User: One helical aspartate of the target, a PARP-type domain-containing protein from Mucor, meets both a phenylalanine and an arginine of my starting nanobody.

The target is: MGYLIEYAKSDRSTCKGPKKGCVSENHTIAKGSLRLGVETDINGTNRVTWRHWLCTTPKVLANMREAMTEPEEIHGFDTLKDEDQERIRAAWSEGELPQDEEAEGKGSQGEEEEAASSKDTESSKKDDK

The nanobody is: QVQLVETGGGLVQAGGSLRLSCVASGGTSSILFMGWFRQAPGKERDFVAGINWKSGTPYYQDSVKGRFTISRDNAKNTVYLQMNSLKPEDTAVYYCKARVRDLVRRRYHEKVWGRGTLVTVSS

Backbone model:
């Protein structure tokens, strides 16, 4: 099973992600939107299904992490803008997409990156659930 | 460590052609991807064309497909961009980008950018 990442080339594709909570009410993927393609081999025929990147579920992300060691291995990753590459890396590291991009993009600025590389105090900060 | 050097930029009339070259040098790292991005004044740096180094799979931005051709020479760690049927909207600084695997620390990848080469397409 292969994976592709790209900005949608047309507005004709439909998001295969969960119908409930899709970023588009009519489940279409607008041209230029970041989309994830999942390649499957069905009876020797290669088929790609698309979904908004933002509609990627933790299950799909877990499947990707099982198939690939790093997000850079996704076909097309290198074609993306740096900002989108960083977002994908963040989702990869956390195992899920943030519920709302602004919550992750605004409330968790650069400190988490340095803290992640020096997370020797994580065990002392798990008092609330 | 890895350095990228672009050549081939310049001034050309609309409808003309240019060929850009980007040579990677230095280090013991292996190339995984090489390609071109461009930045016009007041705009974001956008993908143009690139190639996956192992598979040879080319990638093109839709606006250049059919007009631009990317190719490579593995032995020289060089990527070429043949730009035909140039239009004034192709005017930009063109940057070479490579992603390189660190052979000592295999899971680490480095992104390297060239300094850019100016392409001006006059009408």
């Amino acid at each position: 099973m292969g994976y592709l990442i790209e900005y949608a080339k047309s507005d004709r594709s439909t998001c295969k992600g969960p119908k409930k909570g899709c970023v588009s009410e009519n489940h279409t993927i607008a041209k230029g939107s970041l989309r994830l393609g999942v390649e499957t081999d069905i009876n020797g025929t290669n088929r790609v299904t698309w979904r908004h990147w933002l509609c990627t579920t933790p299950k799909v992300l877990a499947n990707m992490r099982e198939a690939m060691t790093e997000p850079e291995e996704i076909h097309g990753f290198d074609t993306l803008k740096d900002e989108d590459q960083e977002r994908i890396r963040a989702a990869w590291s956390e195992g899920e997409l943030p519920q709302d991009e602004e919550a992750e993009g605004k409330g968790s600025q650069g400190e988490e990156e340095e803290a992640a590389s020096s997370k020797d105090t994580e065990s002392s900060k798990k008092d609330d659930k | 460590q890895v350095q990228l050097v672009e050549t081939g930029g310049g001034l050309v009339q609309a409808g003309g052609s240019l060929r850009l070259s980007c040579v990677a040098s230095g280090g013991t790292s292996s190339i995984l991807f090489m390609g071109w991005f461009r930045q016009a004044p007041g705009k974001e740096r956008d993908f143009v064309a690139g190639i996956n180094w192992k598979s040879g799979t080319p990638y093109y931005q839709d606006s250049v497909k059919g007009r631009f051709t990317i190719s490579r020479d593995n032995a020289k760690n060089t990527v070429y961009l043949q730009m035909n049927s140039l239009k004034p909207e192709d005017t930009a600084v063109y940057y070479c980008k490579a992603r390189v695997r660190d052979l000592v620390r295999r899971r680490y990848h480095e992104k390297v950018w060239g300094r850019g080469t100016l392409v001006t397409v006059s009408s």

What surrounds that aspartate?

Model: It is D78, on a largely acidic surface that includes the target's E70, E72, D82 and E86. Numbering is sequential along each chain, without an antibody scheme. Mutated residues are always the nanobody's, and their contact partners the target's. Every structure and every rise or fall in binding here is computed, with no measurement to confirm it. Each design is compared with the baseline, the best so far.

User: What happens with F33→N, Y59→D and R99→K?

Model: F33 in CDR1 rests on D78, and Y59 in CDR2 covers G76 and T79. R99 in CDR3 lies against E72 and D78, hydrogen-bonding to the former's backbone and forming a salt bridge with the latter. Predicted affinity is much lower, and no reliable pose emerges. Losing two rings and adding an acid near an acidic surface could both hurt, but the effects are inseparable.

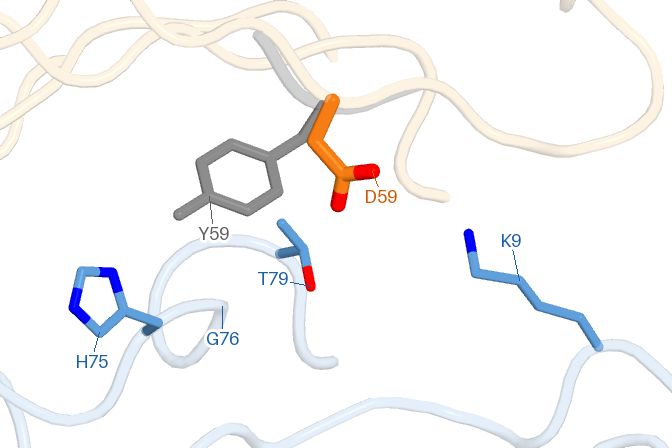
Y59→D near the target's K9, H75, G76 and T79, with the old side chain gray, the new orange and target residues blue. In every panel, a dashed line is a polar contact in that particular model; the text goes by what most predictions agree on, which may be fewer bonds.

User: And F33→L, Y59→W and R107→E?

Model: Besides the same two rings, this changes R107 in CDR3, which grazes T69 and E70. The design has far lower predicted affinity and an uncertain placement. Altered ring packing or repulsion from E70 might be responsible.

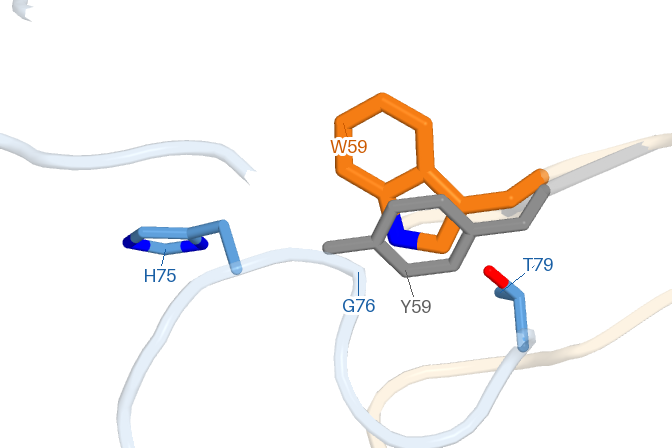
Y59→W beside the target's H75, G76 and T79.

User: How about T28→V with K111→N?

Model: T28 in CDR1 has no lasting contact. K111 in CDR3 forms a salt bridge with D82 and a hydrogen bond with Q85, near the positive R89. Predicted affinity is lower, with no dependable pose. The lost charge is the likelier cause, though it is not isolated.

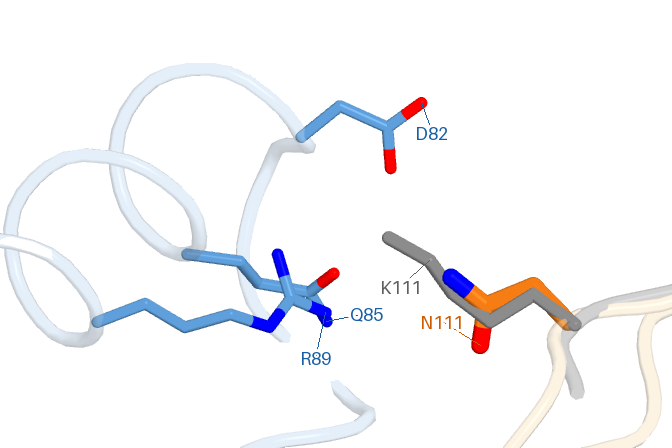
K111→N beside the target's D82, Q85 and R89.

User: What does W53→L do?

Model: W53 in CDR2 makes no consistent contact. Predicted affinity is higher, and this becomes the baseline. Leucine makes none either, so local contacts do not explain the gain, although the pose shifts.

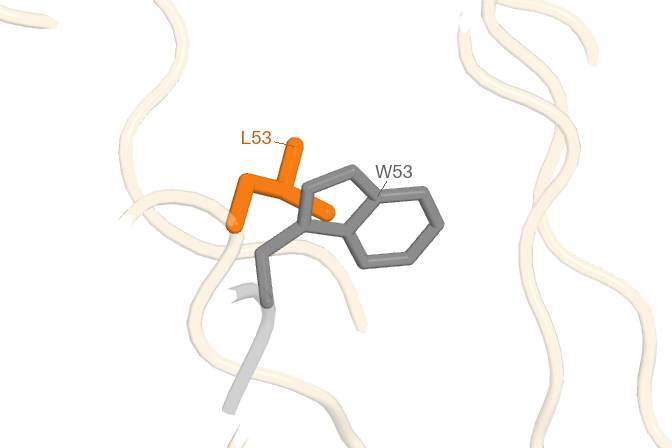
W53→L, with no target residue close enough to draw.

User: What about F33→L alone?

Model: This replaces the ring lying on D78. Predicted affinity ends up much lower, and the complex cannot be placed confidently. Leucine is still hydrophobic, so the flat aromatic shape probably matters.

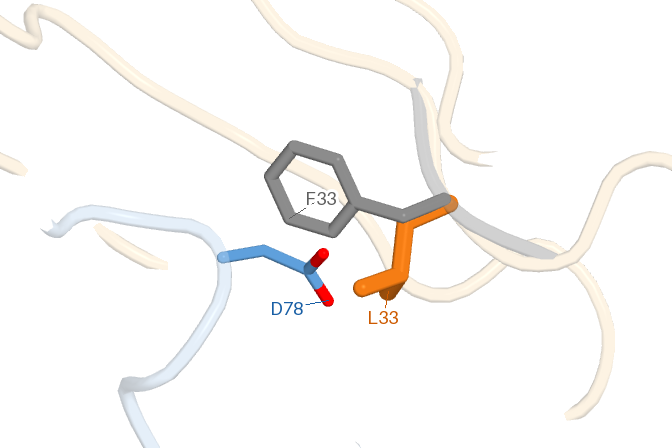
F33→L beside the target's D78.

User: And K111→R?

Model: In this baseline, K111 leans on D82, forms salt bridges with D82 and E86, and hydrogen-bonds to Q85. Predicted affinity is about the same, so lysine stays. Arginine keeps those interactions and adds packing against E86, suggesting that either positive side chain serves.

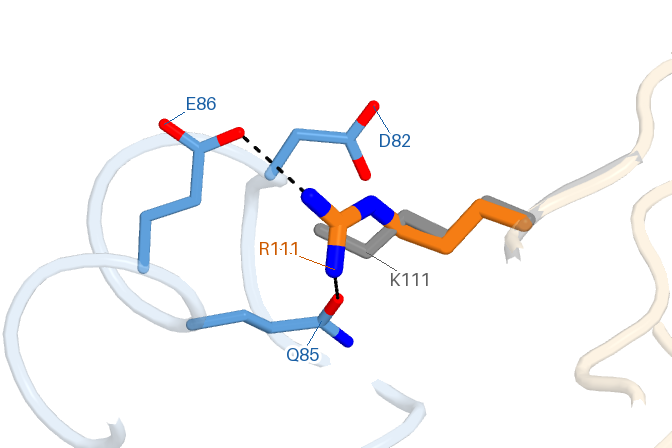
K111→R beside the target's D82, Q85 and E86.

User: What if S30→G accompanies K111→N?

Model: S30 in CDR1 has no regular partner, while K111 holds D82, Q85 and E86. The pair gives much lower predicted affinity and no trustworthy pose. Both designs with N111 fall back, which points toward the missing salt bridges.

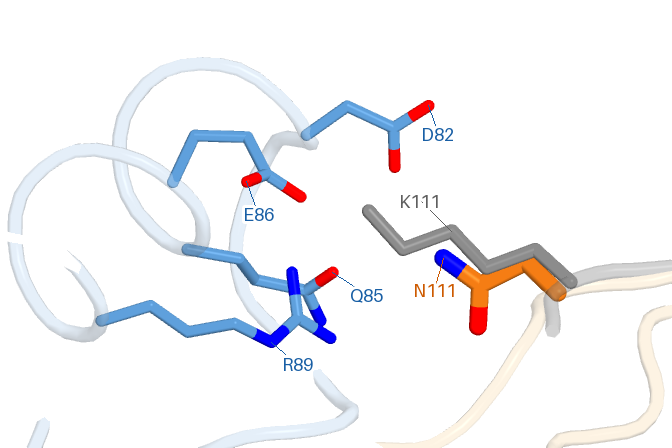
K111→N beside the target's D82, Q85, E86 and R89.

User: How does R99→K fare alone?

Model: R99 lies across E72 and D78, pairing its charge with D78. Predicted affinity is far lower, and the binding position becomes uncertain. Lysine keeps the charge, so arginine's reach and broad, flat guanidinium group probably count.

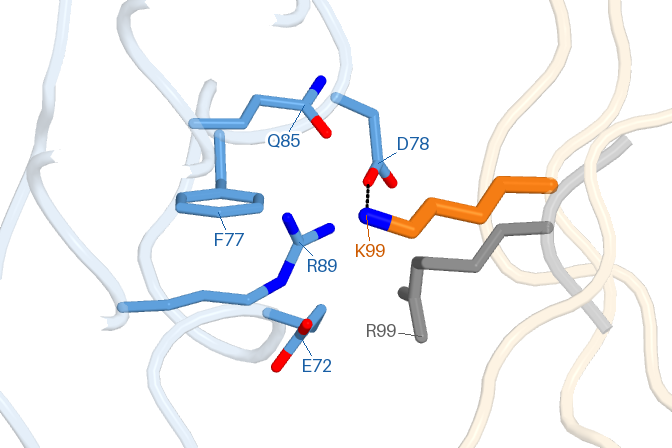
R99→K among the target's E72, F77, D78, Q85 and R89.

User: And S30→G with P58→I?

Model: Neither S30 nor P58, in CDR2, touches the target consistently. Together the mutations give higher predicted affinity, and both join the baseline. The new residues gain no steady partners, and the nanobody's framework D62 loses its salt bridge with K9, so contacts leave the gain unexplained.

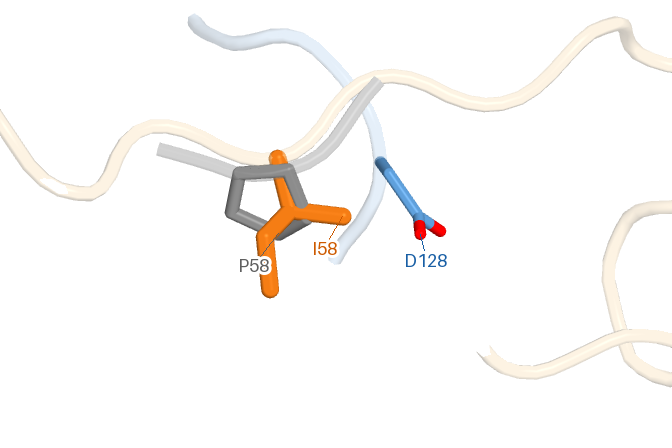
P58→I with the target's D128.

User: What about M34→T, R107→G and Y108→G?

Model: M34 in CDR1 and Y108 in CDR3 lack stable contacts, and R107 only brushes E70. Predicted affinity is higher, so all three carry forward. G107 still skims E70, and the others remain unengaged. The glycines might let CDR3 settle more comfortably, but the contacts show no cause.

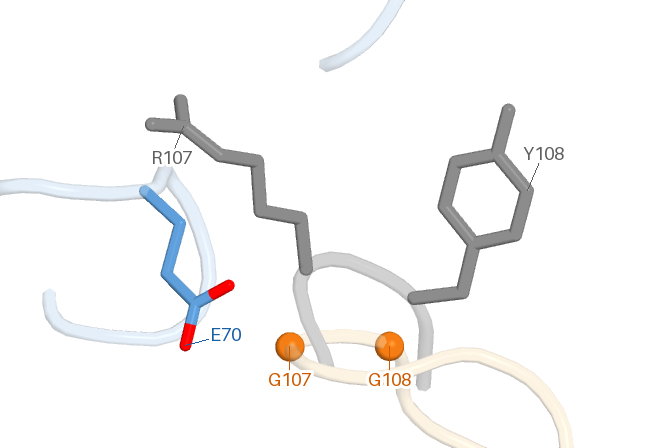
R107→G and Y108→G near the target's E70.

User: How do Y59→K and G107→S compare?

Model: Y59 now covers H75, G76 and T79, hydrogen-bonding to H75 and the G76 backbone. G107 just reaches E70. The result is much lower predicted affinity. Lysine keeps the same neighbors and the H75 bond but loses the backbone bond, while serine still grazes E70. A flexible chain may cover this patch less well than a ring, though serine could also constrain CDR3.

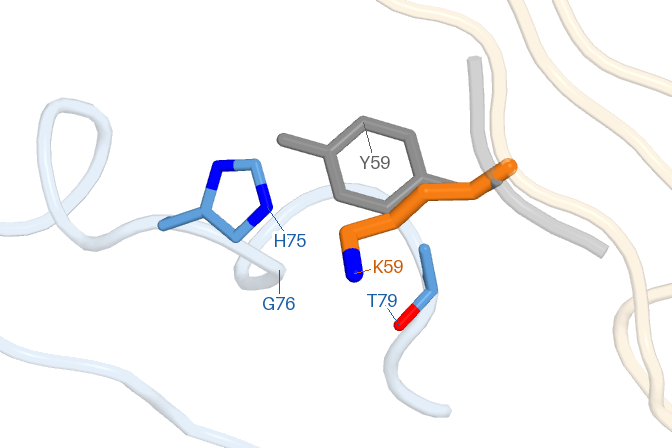
Y59→K beside the target's H75, G76 and T79.

User: And F33→Y with K97→V?

Model: F33 sits against D78, and K97 in CDR3 forms a salt bridge with D82. Predicted affinity comes out far lower. Tyrosine still meets D78, but valine loses hold of the target, and a new salt bridge from the nanobody's R101 to E70 does not compensate. Losing the D82 pairing is a plausible cause, as is the added hydroxyl.

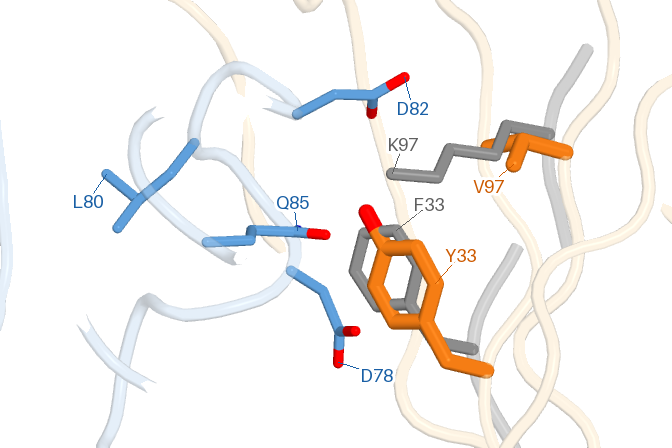
F33→Y and K97→V near the target's D78, L80, D82 and Q85.

User: What about Y59→F with K111→R?

Model: Y59 has its packing and hydrogen bonds around H75 and G76, while K111 currently engages D82 and Q85, near R89. This design has higher predicted affinity and becomes the baseline. F59 retains the packing without the hydrogen bonds, suggesting that the ring matters more. R111 lies along D82, Q85 and E86, keeps lysine's bonds and adds a salt bridge with E86. Arginine alone made little difference in an earlier baseline, so neither mutation can take sole credit.

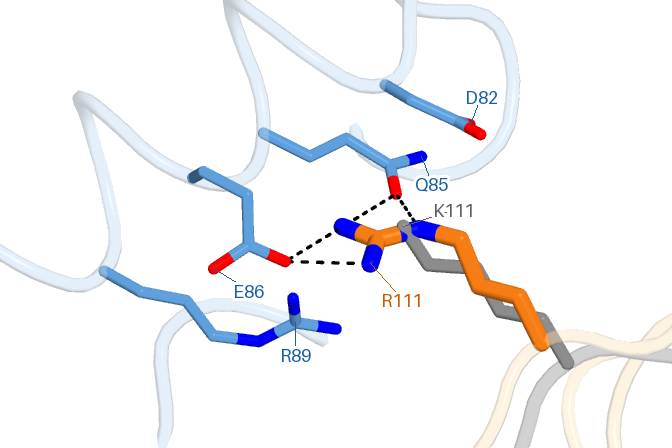
K111→R beside the target's D82, Q85, E86 and R89.

User: What does R111→E do?

Model: R111 pairs with D82 and E86 and bonds to Q85, but sits near the similarly charged R89. With glutamate, predicted affinity is much lower and no convincing pose remains. Repulsion from two acids likely outweighs any attraction to R89.

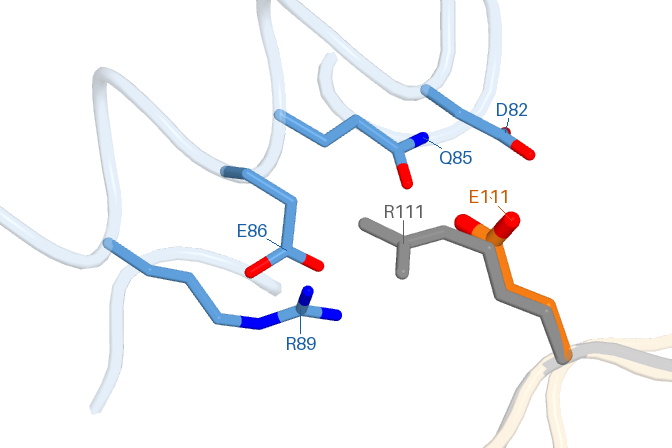
R111→E beside the target's D82, Q85, E86 and R89.

User: And F59→H with R99→N?

Model: F59 covers H75, G76 and T79, and R99 spans E72 and D78. Predicted affinity is far lower, with the placement unresolved. Short, neutral asparagine cannot replace the D78 salt bridge, which may be enough, though the more polar histidine ring could contribute.

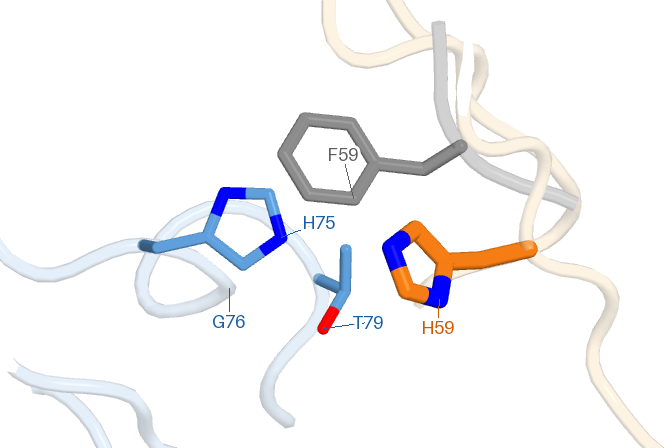
F59→H beside the target's H75, G76 and T79.

User: How about F33→Y, K97→W and R111→G?

Model: F33 contacts D78, K97 pairs with D82, and R111 binds D82, Q85 and E86. These mutations leave predicted affinity much lower and the pose unreliable. Removing both positive partners of D82 is a likely reason, but individual effects are unknown.

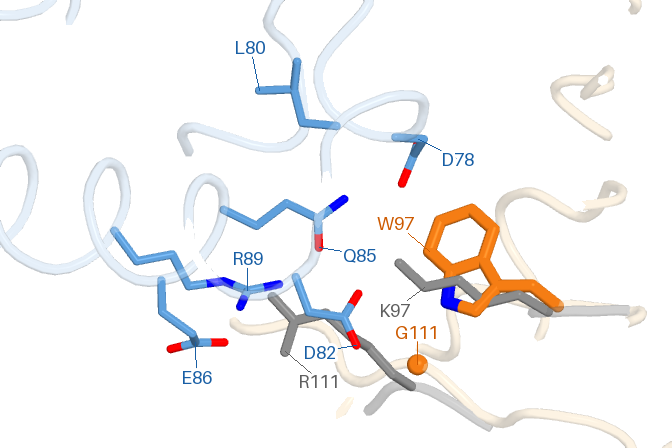
R111→G and K97→W near the target's D78, L80, D82, Q85, E86 and R89.

User: And F59→Y with H109→Y?

Model: F59 rests on its usual patch, while H109 in CDR3 hydrogen-bonds to E70 and lies against E70 and E72. Predicted affinity is far lower. The pose shifts, neither tyrosine keeps a steady contact, and the nanobody's R111 leaves R89's vicinity. Since Y59 fitted earlier baselines, the bulkier residue at 109 is the stronger suspect.

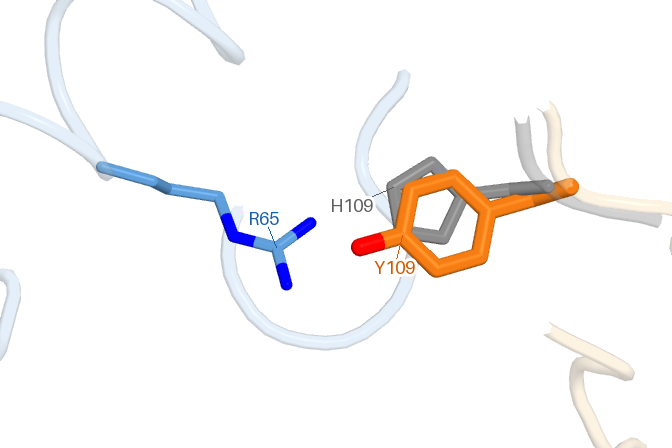
H109→Y with the target's R65.

User: What about L53→I, F59→Y and R111→K?

Model: L53 has no regular partner, F59 covers H75, G76 and T79, and R111 lies along D82, Q85 and E86. Predicted affinity is lower, so the baseline stands. I53 stays unengaged, and Y59 regains the G76 backbone bond. K111 keeps both salt bridges and the Q85 bond but nestles against D82 only. Reduced packing may contribute, though the mutations cannot be separated.

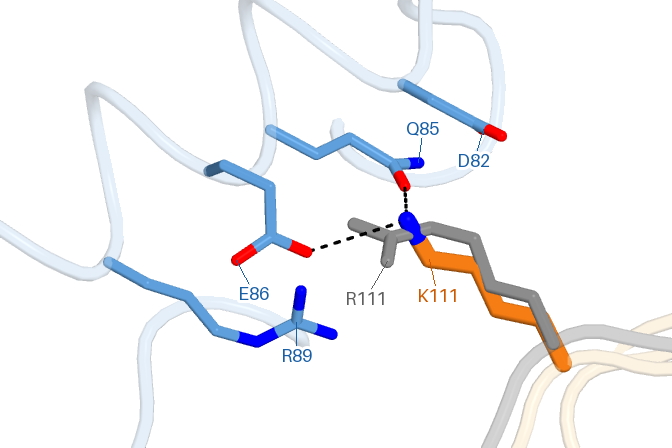
R111→K beside the target's D82, Q85, E86 and R89.

User: Which design is best overall?

Model: The one carrying S30→G, M34→T, W53→L, P58→I, Y59→F, R107→G, Y108→G and K111→R. Its predicted affinity is much higher than the starting design's, and its interface is modelled confidently.

Its sequence is: QVQLVETGGGLVQAGGSLRLSCVASGGTSGILFTGWFRQAPGKERDFVAGINLKSGTIFYQDSVKGRFTISRDNAKNTVYLQMNSLKPEDTAVYYCKARVRDLVRRGGHERVWGRGTLVTVSS

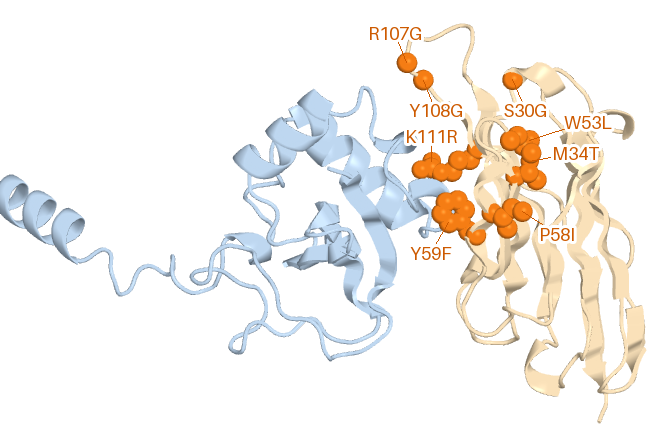
The final complex, with the target pale blue, the nanobody pale orange and side chains that differ from the start as orange spheres.

User: So what does this target want from a binder?

Model: The predictions favor positive side chains facing its acids: the nanobody's R99 at D78, K97 at D82, and arginine or lysine at 111 for D82 and E86. They also favor flat rings, with F33 on D78, phenylalanine or tyrosine at 59 over H75, G76 and T79, and H109 against E70 and E72. Support comes from the nanobody's R101 pairing with E70, and from its framework, where E44 meets K81, F47 meets T79, D62 again meets K9, and W113 bonds to D82.

The clearest things to avoid are leucine at 33, lysine at 99 and an acid at 111. Designs that neutralize 97 or 111, or enlarge 109, also have lower predicted affinity, though always alongside other mutations. Positions with little direct contact offer room for predicted gains, for reasons the contacts do not reveal.